User: My target is a response regulator from Marinilactibacillus psychrotolerans, annotated as FasA, ComE or BlpR. Where does my 69-residue helical minibinder sit on it?

Target sequence: MNIFILEDNQTFKDQLMNIVICWFNKQSLPYELMLSTSNISDFLNYPFKKNSKNIYFVNVSAGQSTPYGLKIAQTIRRNDSLGHIILLDETAIYTTETYKYRISALGYIIKEEFVPEEIEGYLTYVKEVNTFMKDHSSDLLIYQQENEIQLNTSDILFFEVDTTDRNKIFVHTWDSKIKISGKISIVSLKHPDFFRCHRSYVINTRNIFRLDSYGKRALFQNGKSCRVSHRNWTKLKKKLFN

Starting binder: MSSEEERQRLEQLLFTFFYMVMNGRSPRALIPDILDQILELIERNPEAVPVLIEYARRFRRRMPRRRRR

Predicted complex (target, then binder):
């Protein structure tokens, strides 16, 4: 995760940093401190890039009598629609004003009432959101059948040829097996996580739970499995564990 | 914002909303901003409604109904 801090109170900034470092060490998770400053100009001039792994701790007052930190957070949000913004302040006076700036902040920490569990709670939340989003694609695939069918890629486990109809394939989801129009070779091109693991199968590598080396199978958490050809076994392992 | 970026943002906002409501430490005053942005994204991306329903169900399965400790 990428950490950004705008805080003018050095004692609180040091406390915040210690809590963040300890939390990441306990989780055995990688992190990087991208920016830590008391200087508003450092944040205004920083080239923010959108990333769901970005965590911003932004002091609302930023050493001023006005809430310049809300304008800073607004600037961050304009450039990073996915990052997590946690506001810091001495009081809750500006909590409702966050609406005016369209910050969509995750949290608002009152420094005088601060407990370490607040920071740890937000860090745990960001970890869970990022895990959830990594495990579940937001891509929506629309398939033509007798009726239009919409499938989220996160629900797709694998595709299988229909040996009785060369213009049809089966889509295996967590709960069902759905026949759709299509060809197995074309389906592998529709998403970067789709992999032609066998002449008869295209697998969604994002949803694989475990590989069974004995049976040359990819296993899913619901007990479904998909064969992997010997030729593609090494390629699949490289794609998963690269 | 591209269509893919809007979908990712919507998914994050939905997860954020459910977490804030059910288990969050966040002030309730932050929720209206989250809700307004969810609504705007749905209006621009009505094809995302099935995605919202599925992610809401998945979030619920991963975070059982328990009082916060």
């Amino acid at each position: 995760m990428n950490i950004f801090i705008l805080e003018d109170n050095q004692t609180f900034k040091d406390q915040l940093m210690n809590i963040v470092i300890c939390w990441f060490n306990k989780q055995s998770l990688p992190y990087e401190l991208m920016l830590s400053t008391s200087n508003i100009s450092d944040f205004l001039n920083y080239p923010f890039k959108k990333n769901s792994k970005n965590i911003y701790f932004v002091n609302v007052s930023a050493g001023q009598s006005t809430p310049y930190g809300l304008k800073i957070a607004q600037t961050i949000r304009r450039n990073d629609s996915l990052g997590h913004i946690i506001l810091l302040d001495e009081t809750a006076i500006y909590t409702t004003e966050t609406y005016k700036y369209r910050i969509s902040a995750l949290g608002y920490i009152i420094k005088e009432e601060f407990v370490p569990e607040e920071i740890e709670g937000y860090l745990t939340y960001v970890k869970e959101v990022n895990t959830f989003m990594k495990d579940h694609s937001s891509d929506l695939l629309i398939y033509q059948q007798e009726n239009e069918i919409q499938l989220n890629t996160s629900d797709i486990l694998f595709f299988e040829v229909d040996t009785t109809d060369r213009n049809k394939i089966f889509v295996h989801t967590w709960d069902s097996k759905i026949k759709i129009s299509g060809k197995i070779s074309i389906v592998s091109l529709k998403h970067p996580d789709f992999f032609r693991c066998h002449r008869s199968y295209v697998i969604n590598t994002r949803n694989i739970f475990r590989l069974d080396s004995y049976g040359k199978r990819a296993l899913f958490q619901n007990g479904k499995s998909c064969r992997v050809s010997h030729r593609n076994w090494t390629k699949l392992k490289k794609k998963l564990f690269n | 914002m591209s269509s893919e970026e809007e979908r990712q943002r919507l998914e994050q906002l939905l997860f954020t909303f459910f977490y804030m409501v059910m288990n969050g430490r966040s002030p309730r005053a932050l929720i209206p901003d989250i809700l307004d942005q969810i609504l705007e994204l749905i209006e621009r991306n009505p094809e995302a409604v099935p995605v919202l329903i599925e992610y809401a169900r998945r979030f619920r399965r991963r975070m059982p109904r328990r009082r916060r400790r």

Reply: It covers the target's loops around Leu82 and Arg102 to Leu106, plus helical surfaces bearing Tyr99, Tyr125 and Phe132. All structures and binding outcomes here are computational estimates, and none has been measured. Each mutant is compared with the incumbent, the best design so far.

User: If you tried R7K, R58K and R62V together, what would you anticipate?

Reply: Binder Arg7 has no regular target partner. Arg58 lies against the target's Phe132, hydrogen-bonds to His136 and forms a salt bridge with Asp155, while Arg62 touches Phe132 and pairs with Asp135. Predicted binding declines. Lys7 stays free, Lys58 only grazes Phe132 and Asp139, and Val62 loses contact. The lost arginine interactions are a plausible cause, though no substitution is isolated.

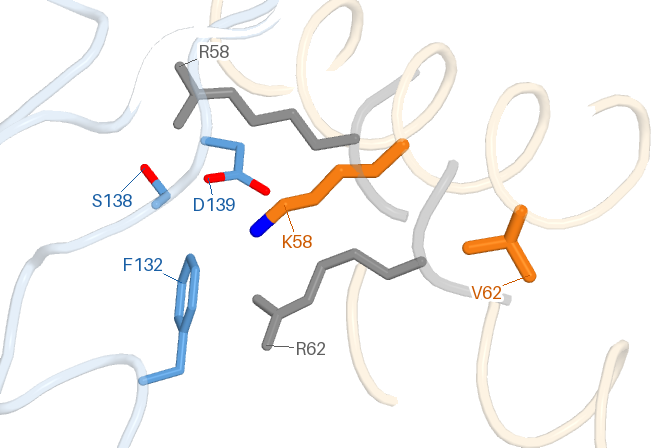
R58K and R62V near target Phe132, Ser138 and Asp139, with old side chains gray, new ones orange and target residues blue. Dashes in these pictures mark polar contacts in a single prediction; some don't hold up in repeat predictions, and the text doesn't count them.

User: Can you help me understand how D33Q affects recognition?

Reply: Asp33, in the binder's second helix, touches target Tyr99 and Arg102 and hydrogen-bonds to the backbone of Ile103 and Ser104. Modelled recognition suffers. Gln33 keeps those backbone bonds and adds one to Thr98, but leaves Arg102. Binder Leu30 also loses Thr98 and Ala105, and Pro32 loses Tyr99. The longer, neutral side chain may disturb its neighbours' fit.

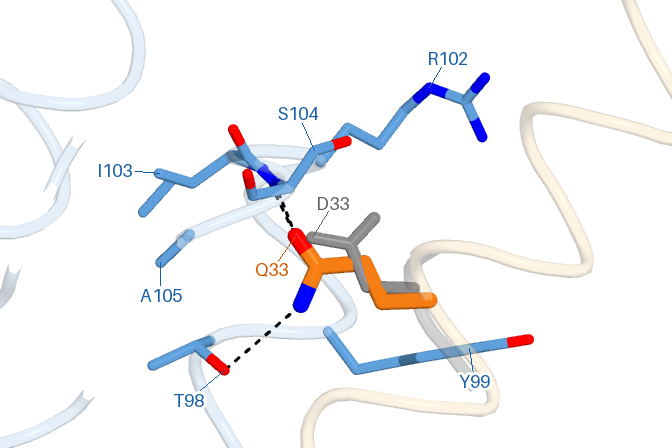
D33Q beside target Thr98, Tyr99 and Arg102 to Ala105.

User: How should P32L rank against the incumbent?

Reply: Binder Pro32, also in the second helix, rests on target Tyr99. The mutant is predicted to rank higher and becomes the incumbent. Leu32 still meets Tyr99, and binder Leu30 gains target Tyr108, although the Ser26–Leu106, Ala29–Thr95 and Arg62–Asp135 binder–target contacts disappear. Leucine may suit the aromatic ring better, or favor the helix by restoring the backbone NH that proline lacks.

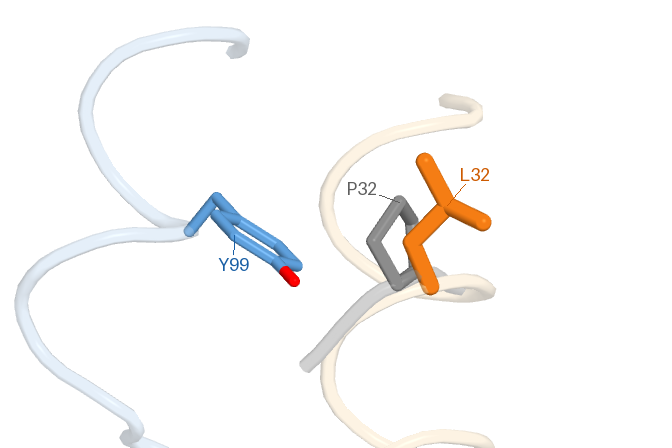
P32L beside target Tyr99.

User: Does A29L do anything to binding?

Reply: Binder Ala29 now sits against target Thr96. The substitution weakens predicted binding, so alanine stays. Leu29 touches both Thr96 and Tyr99, but binder Asp36 stops packing against Tyr99. The extra bulk may compete for a ring that other residues already use.

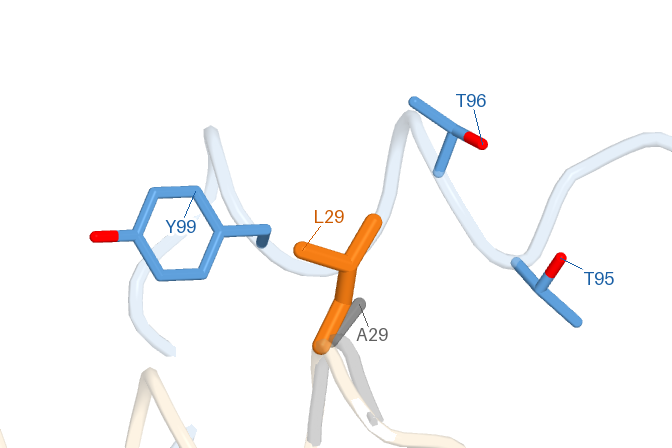
A29L near target Thr95, Thr96 and Tyr99.

User: Should I expect R7M to boost binding?

Reply: Arg7, in the binder's first helix, makes no lasting contact with the target. Expect essentially no change, so the incumbent stands. Met7 finds no partner either, which probably explains why removing the charge matters so little.

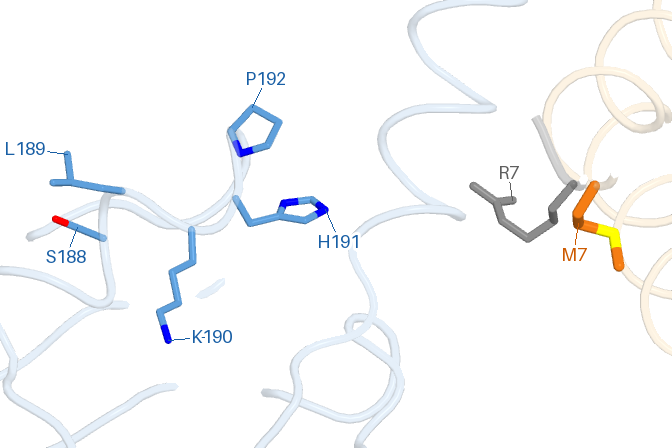
R7M with target residues Ser188 to Pro192.

User: What would you anticipate from combining E11N, D33F and E47L?

Reply: Binder Glu11 brushes target Met133 and His136, Asp33 touches Arg102 and bonds to the Ile103 and Ser104 backbone, and Glu47 has no stable partner. Predicted binding declines sharply, and the mutant is dropped. It cannot be placed reliably, so its contacts are unknown. Phenylalanine's side chain cannot reproduce aspartate's hydrogen bonds, making D33F a suspect, but the other substitutions could contribute.

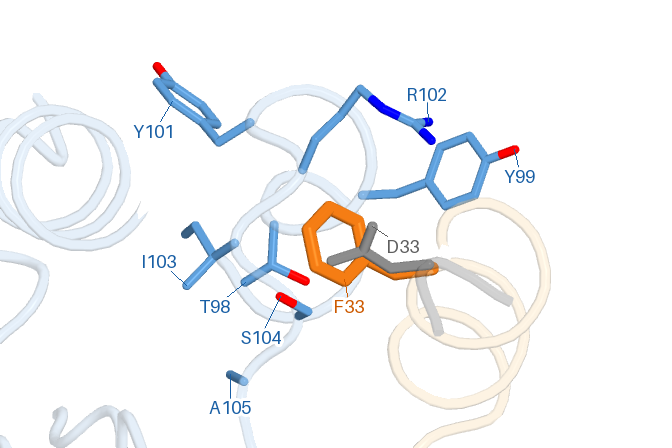
D33F laid onto the incumbent's pose, near target Tyr99 and Arg102 to Ala105.

User: What happens to recognition with Y19H?

Reply: Tyr19, in the binder's first helix, nestles against target Leu106, Tyr122 and Tyr125. Recognition is predicted to suffer, so tyrosine remains. His19 keeps only Tyr125. Its smaller, more polar ring probably cannot span this hydrophobic patch.

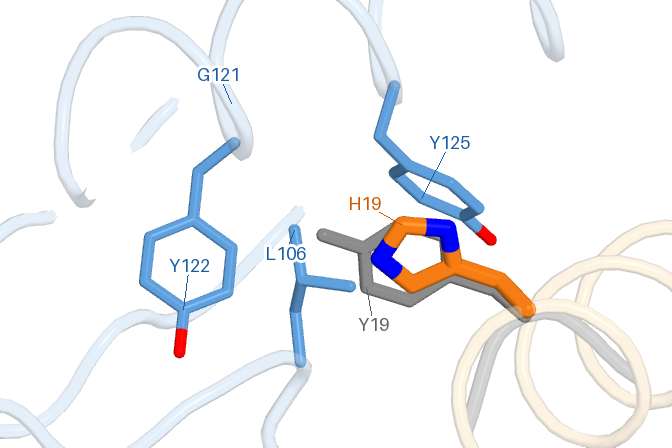
Y19H among target Leu106, Gly121, Tyr122 and Tyr125.

User: Where does D33I rank?

Reply: It replaces the binder aspartate that lies against target Arg102 and bonds to the Ile103 and Ser104 backbone. The prediction puts it far below the incumbent, with no trustworthy pose. Isoleucine would offer those backbone groups a nonpolar surface. Glutamine retained the bonds and cost less, suggesting that hydrogen bonding is central here, with aspartate's length or charge helping further.

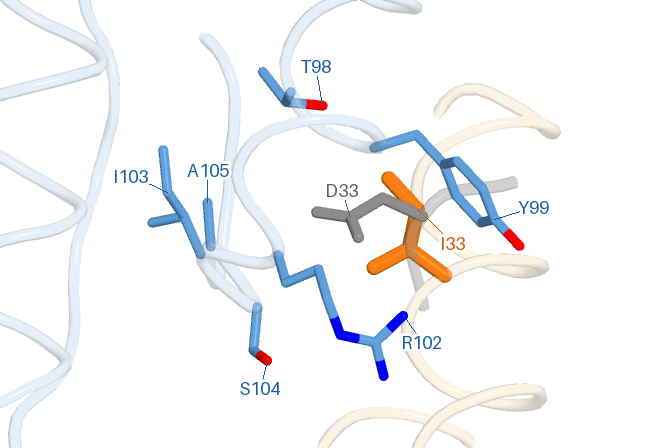
D33I beside target Thr98, Tyr99 and Arg102 to Ala105.

User: Do S3T, Q12N and R62F together affect binding at all?

Reply: Binder Ser3 has no consistent contact, Gln12 rests against target Leu82 and bonds to its backbone, and Arg62 touches Phe132. Together they weaken modelled binding, and none is kept. Thr3 remains free, Asn12 preserves the bond but loses the packing, and Phe62 touches only Phe132. Asparagine may be too short to cover Leu82, though this mutant cannot establish that.

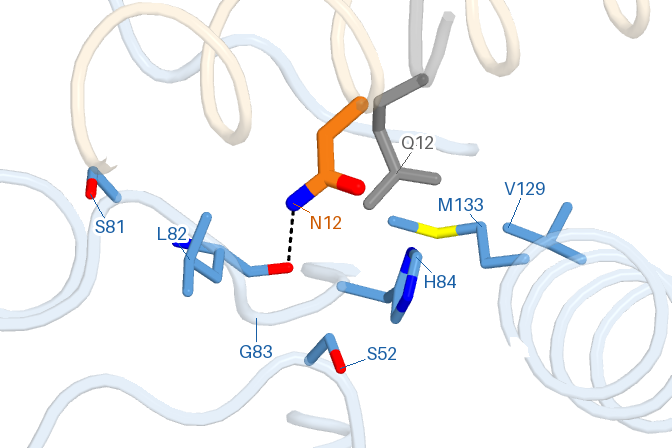
Q12N near target Ser81 to His84, Val129 and Met133.

User: Should I expect a boost from Q37N, E40T and R58S?

Reply: Binder Gln37 lies along target Arg102 and bonds to its backbone, and Glu40 forms a salt bridge with it. Arg58 now only skims Phe132, His136 and Asp139. Expect a decline, leaving the incumbent in place. Asn37 bonds to Ser104 instead, while Thr40 and Ser58 lose contact. Binder Asp36 pairs with Arg102 but abandons Tyr99. The shorter side chains seem to lack reach, although their individual effects are unresolved.

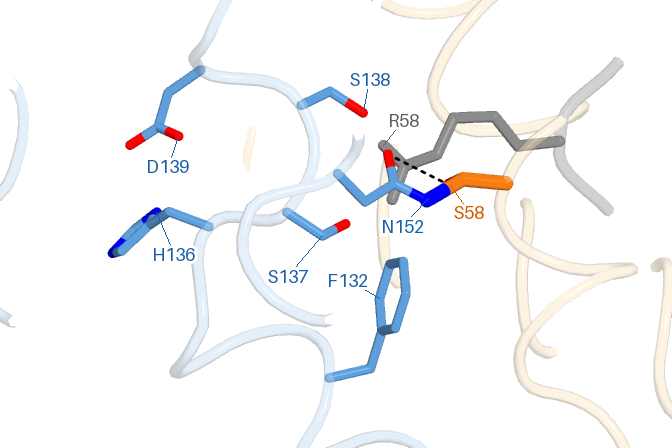
R58S near target Phe132, His136 to Asp139 and Asn152.

User: What would you anticipate from S3T alone?

Reply: Ser3, near the binder's N terminus, does not engage the target. Predicted binding is essentially unchanged, and serine stays. Thr3 is equally uninvolved, suggesting that the earlier decline with this substitution came from Q12N, R62F or their combination.

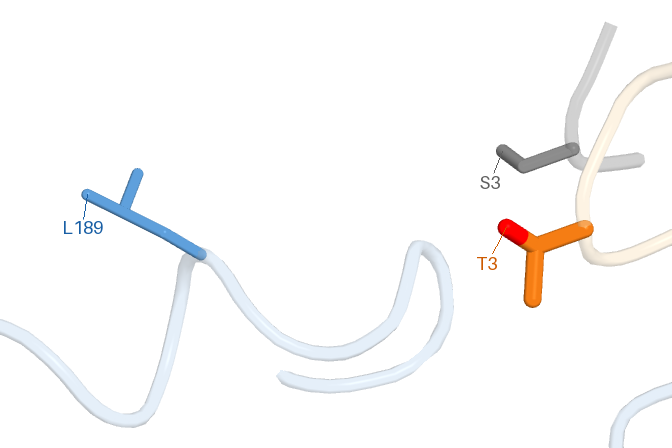
S3T with target Leu189.

User: How does Q12H affect recognition?

Reply: Gln12, in the binder's first helix, contacts target Leu82 through both packing and a bond to its backbone. Predicted recognition improves, making this the incumbent. His12 preserves both interactions and also reaches target His84. The ring probably adds contact surface while still supplying a hydrogen-bonding group.

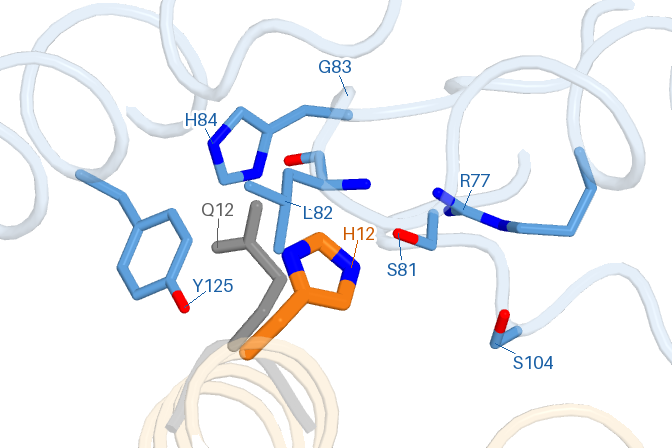
Q12H near target Arg77, Ser81 to His84, Ser104 and Tyr125.

User: How should a mutant with F18G, I53R and R62F rank?

Reply: Binder Phe18 and Ile53 have no persistent target partners. Arg62, in the third helix, touches target Phe132 and in this incumbent pairs with Asp135 again. The mutant is predicted to rank higher, so all three substitutions carry forward. Gly18 and Arg53 stay off the target, but Phe62 now lies against Tyr125, Glu128, Val129 and Phe132, and binder Arg61 gains Phe132.

That broader packing may outweigh the lost salt bridge. However, R62F also appeared in a losing mutant, where it reached only Phe132. Its fit may depend on the accompanying substitutions, so it cannot take sole credit.

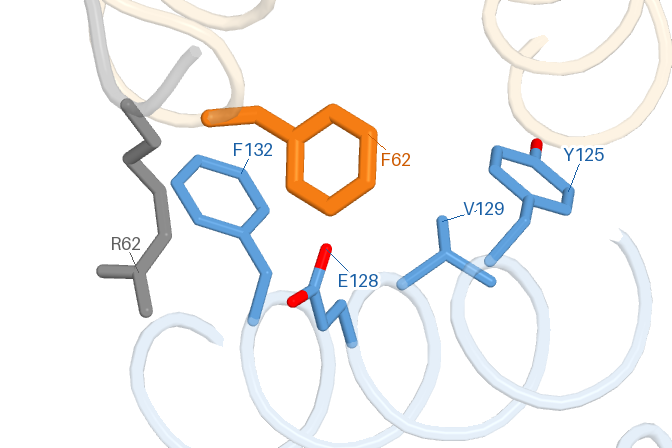
R62F among target Tyr125, Glu128, Val129 and Phe132.

User: Does R61E make any difference?

Reply: Binder Arg61 leans on target Phe132. The substitution is predicted to be neutral, so arginine is retained. Glu61 touches the same ring, suggesting that this contact relies on the side chain's carbon stem more than its charge.

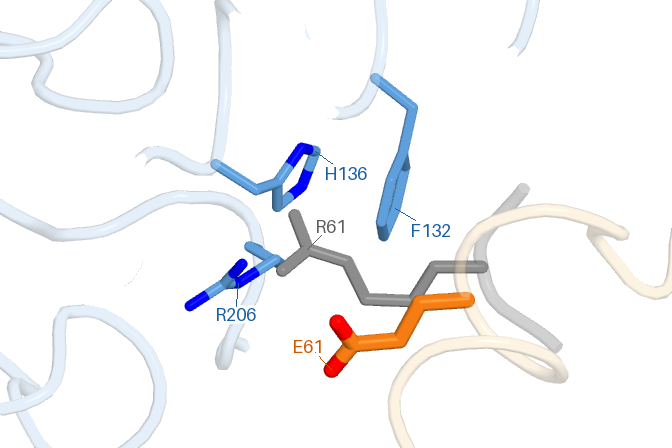
R61E with target Phe132, His136 and Arg206.

User: Should I expect M20Y to boost binding?

Reply: Binder Met20 makes only glancing contact with target Ala105 and Leu106. Expect a decline, so methionine stays. Tyr20 bonds to the Ala105 backbone, but the pose shifts. Binder His12 gains a bond to target Gly83, and Tyr19 and Met22 make new contacts with Tyr125. Meanwhile, binder Thr16 loses its backbone bond to Tyr125, and Arg61 leaves Phe132. Accommodating the rigid ring may cost more than the new contacts return.

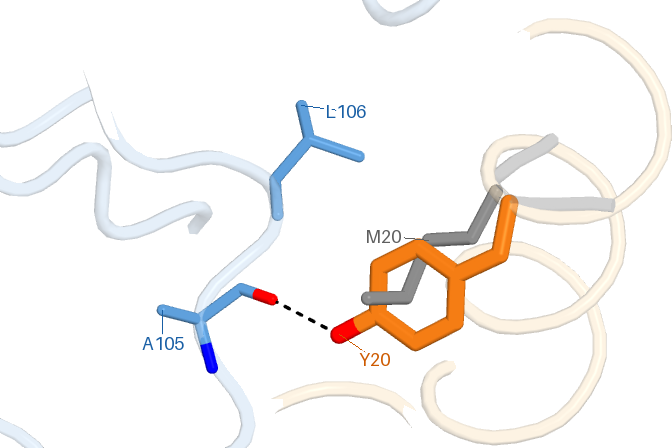
M20Y beside target Ala105 and Leu106.

User: Which design comes out best overall, and what does this target want?

Reply: The best carries Q12H, F18G, P32L, I53R and R62F. It is predicted to bind far better than the start, with a confidently modelled interface.

Final binder: MSSEEERQRLEHLLFTFGYMVMNGRSPRALILDILDQILELIERNPEAVPVLREYARRFRRFMPRRRRR

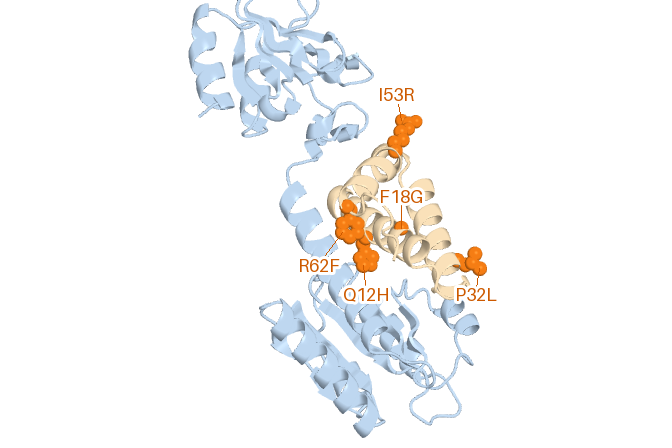
The final complex, with the target pale blue, the binder pale orange and side chains that differ from the start as orange spheres.

The predictions favor a short, acidic hydrogen-bonding residue at binder position 33, where aspartate meets the target's Ile103 and Ser104 backbone. Nearby, they support keeping Gln37 and Glu40 against target Arg102, though these were only changed within a group. They prefer leucine to proline at binder position 32, against target Tyr99, and a small residue at 29.

In the binder's first helix, they favor histidine at 12 for target Leu82 and His84, and a large aromatic at 19 for Leu106, Tyr122 and Tyr125. Phenylalanine at 62 suits the target's Tyr125 to Phe132 surface, at least alongside Gly18 and Arg53. Binder positions 3, 7 and 61 tolerate the substitutions tried.

The predictions argue against hydrophobic residues at binder position 33, extra bulk at 20 or 29, and, less certainly, shortening the side chains that reach target Leu82, Arg102 and Phe132.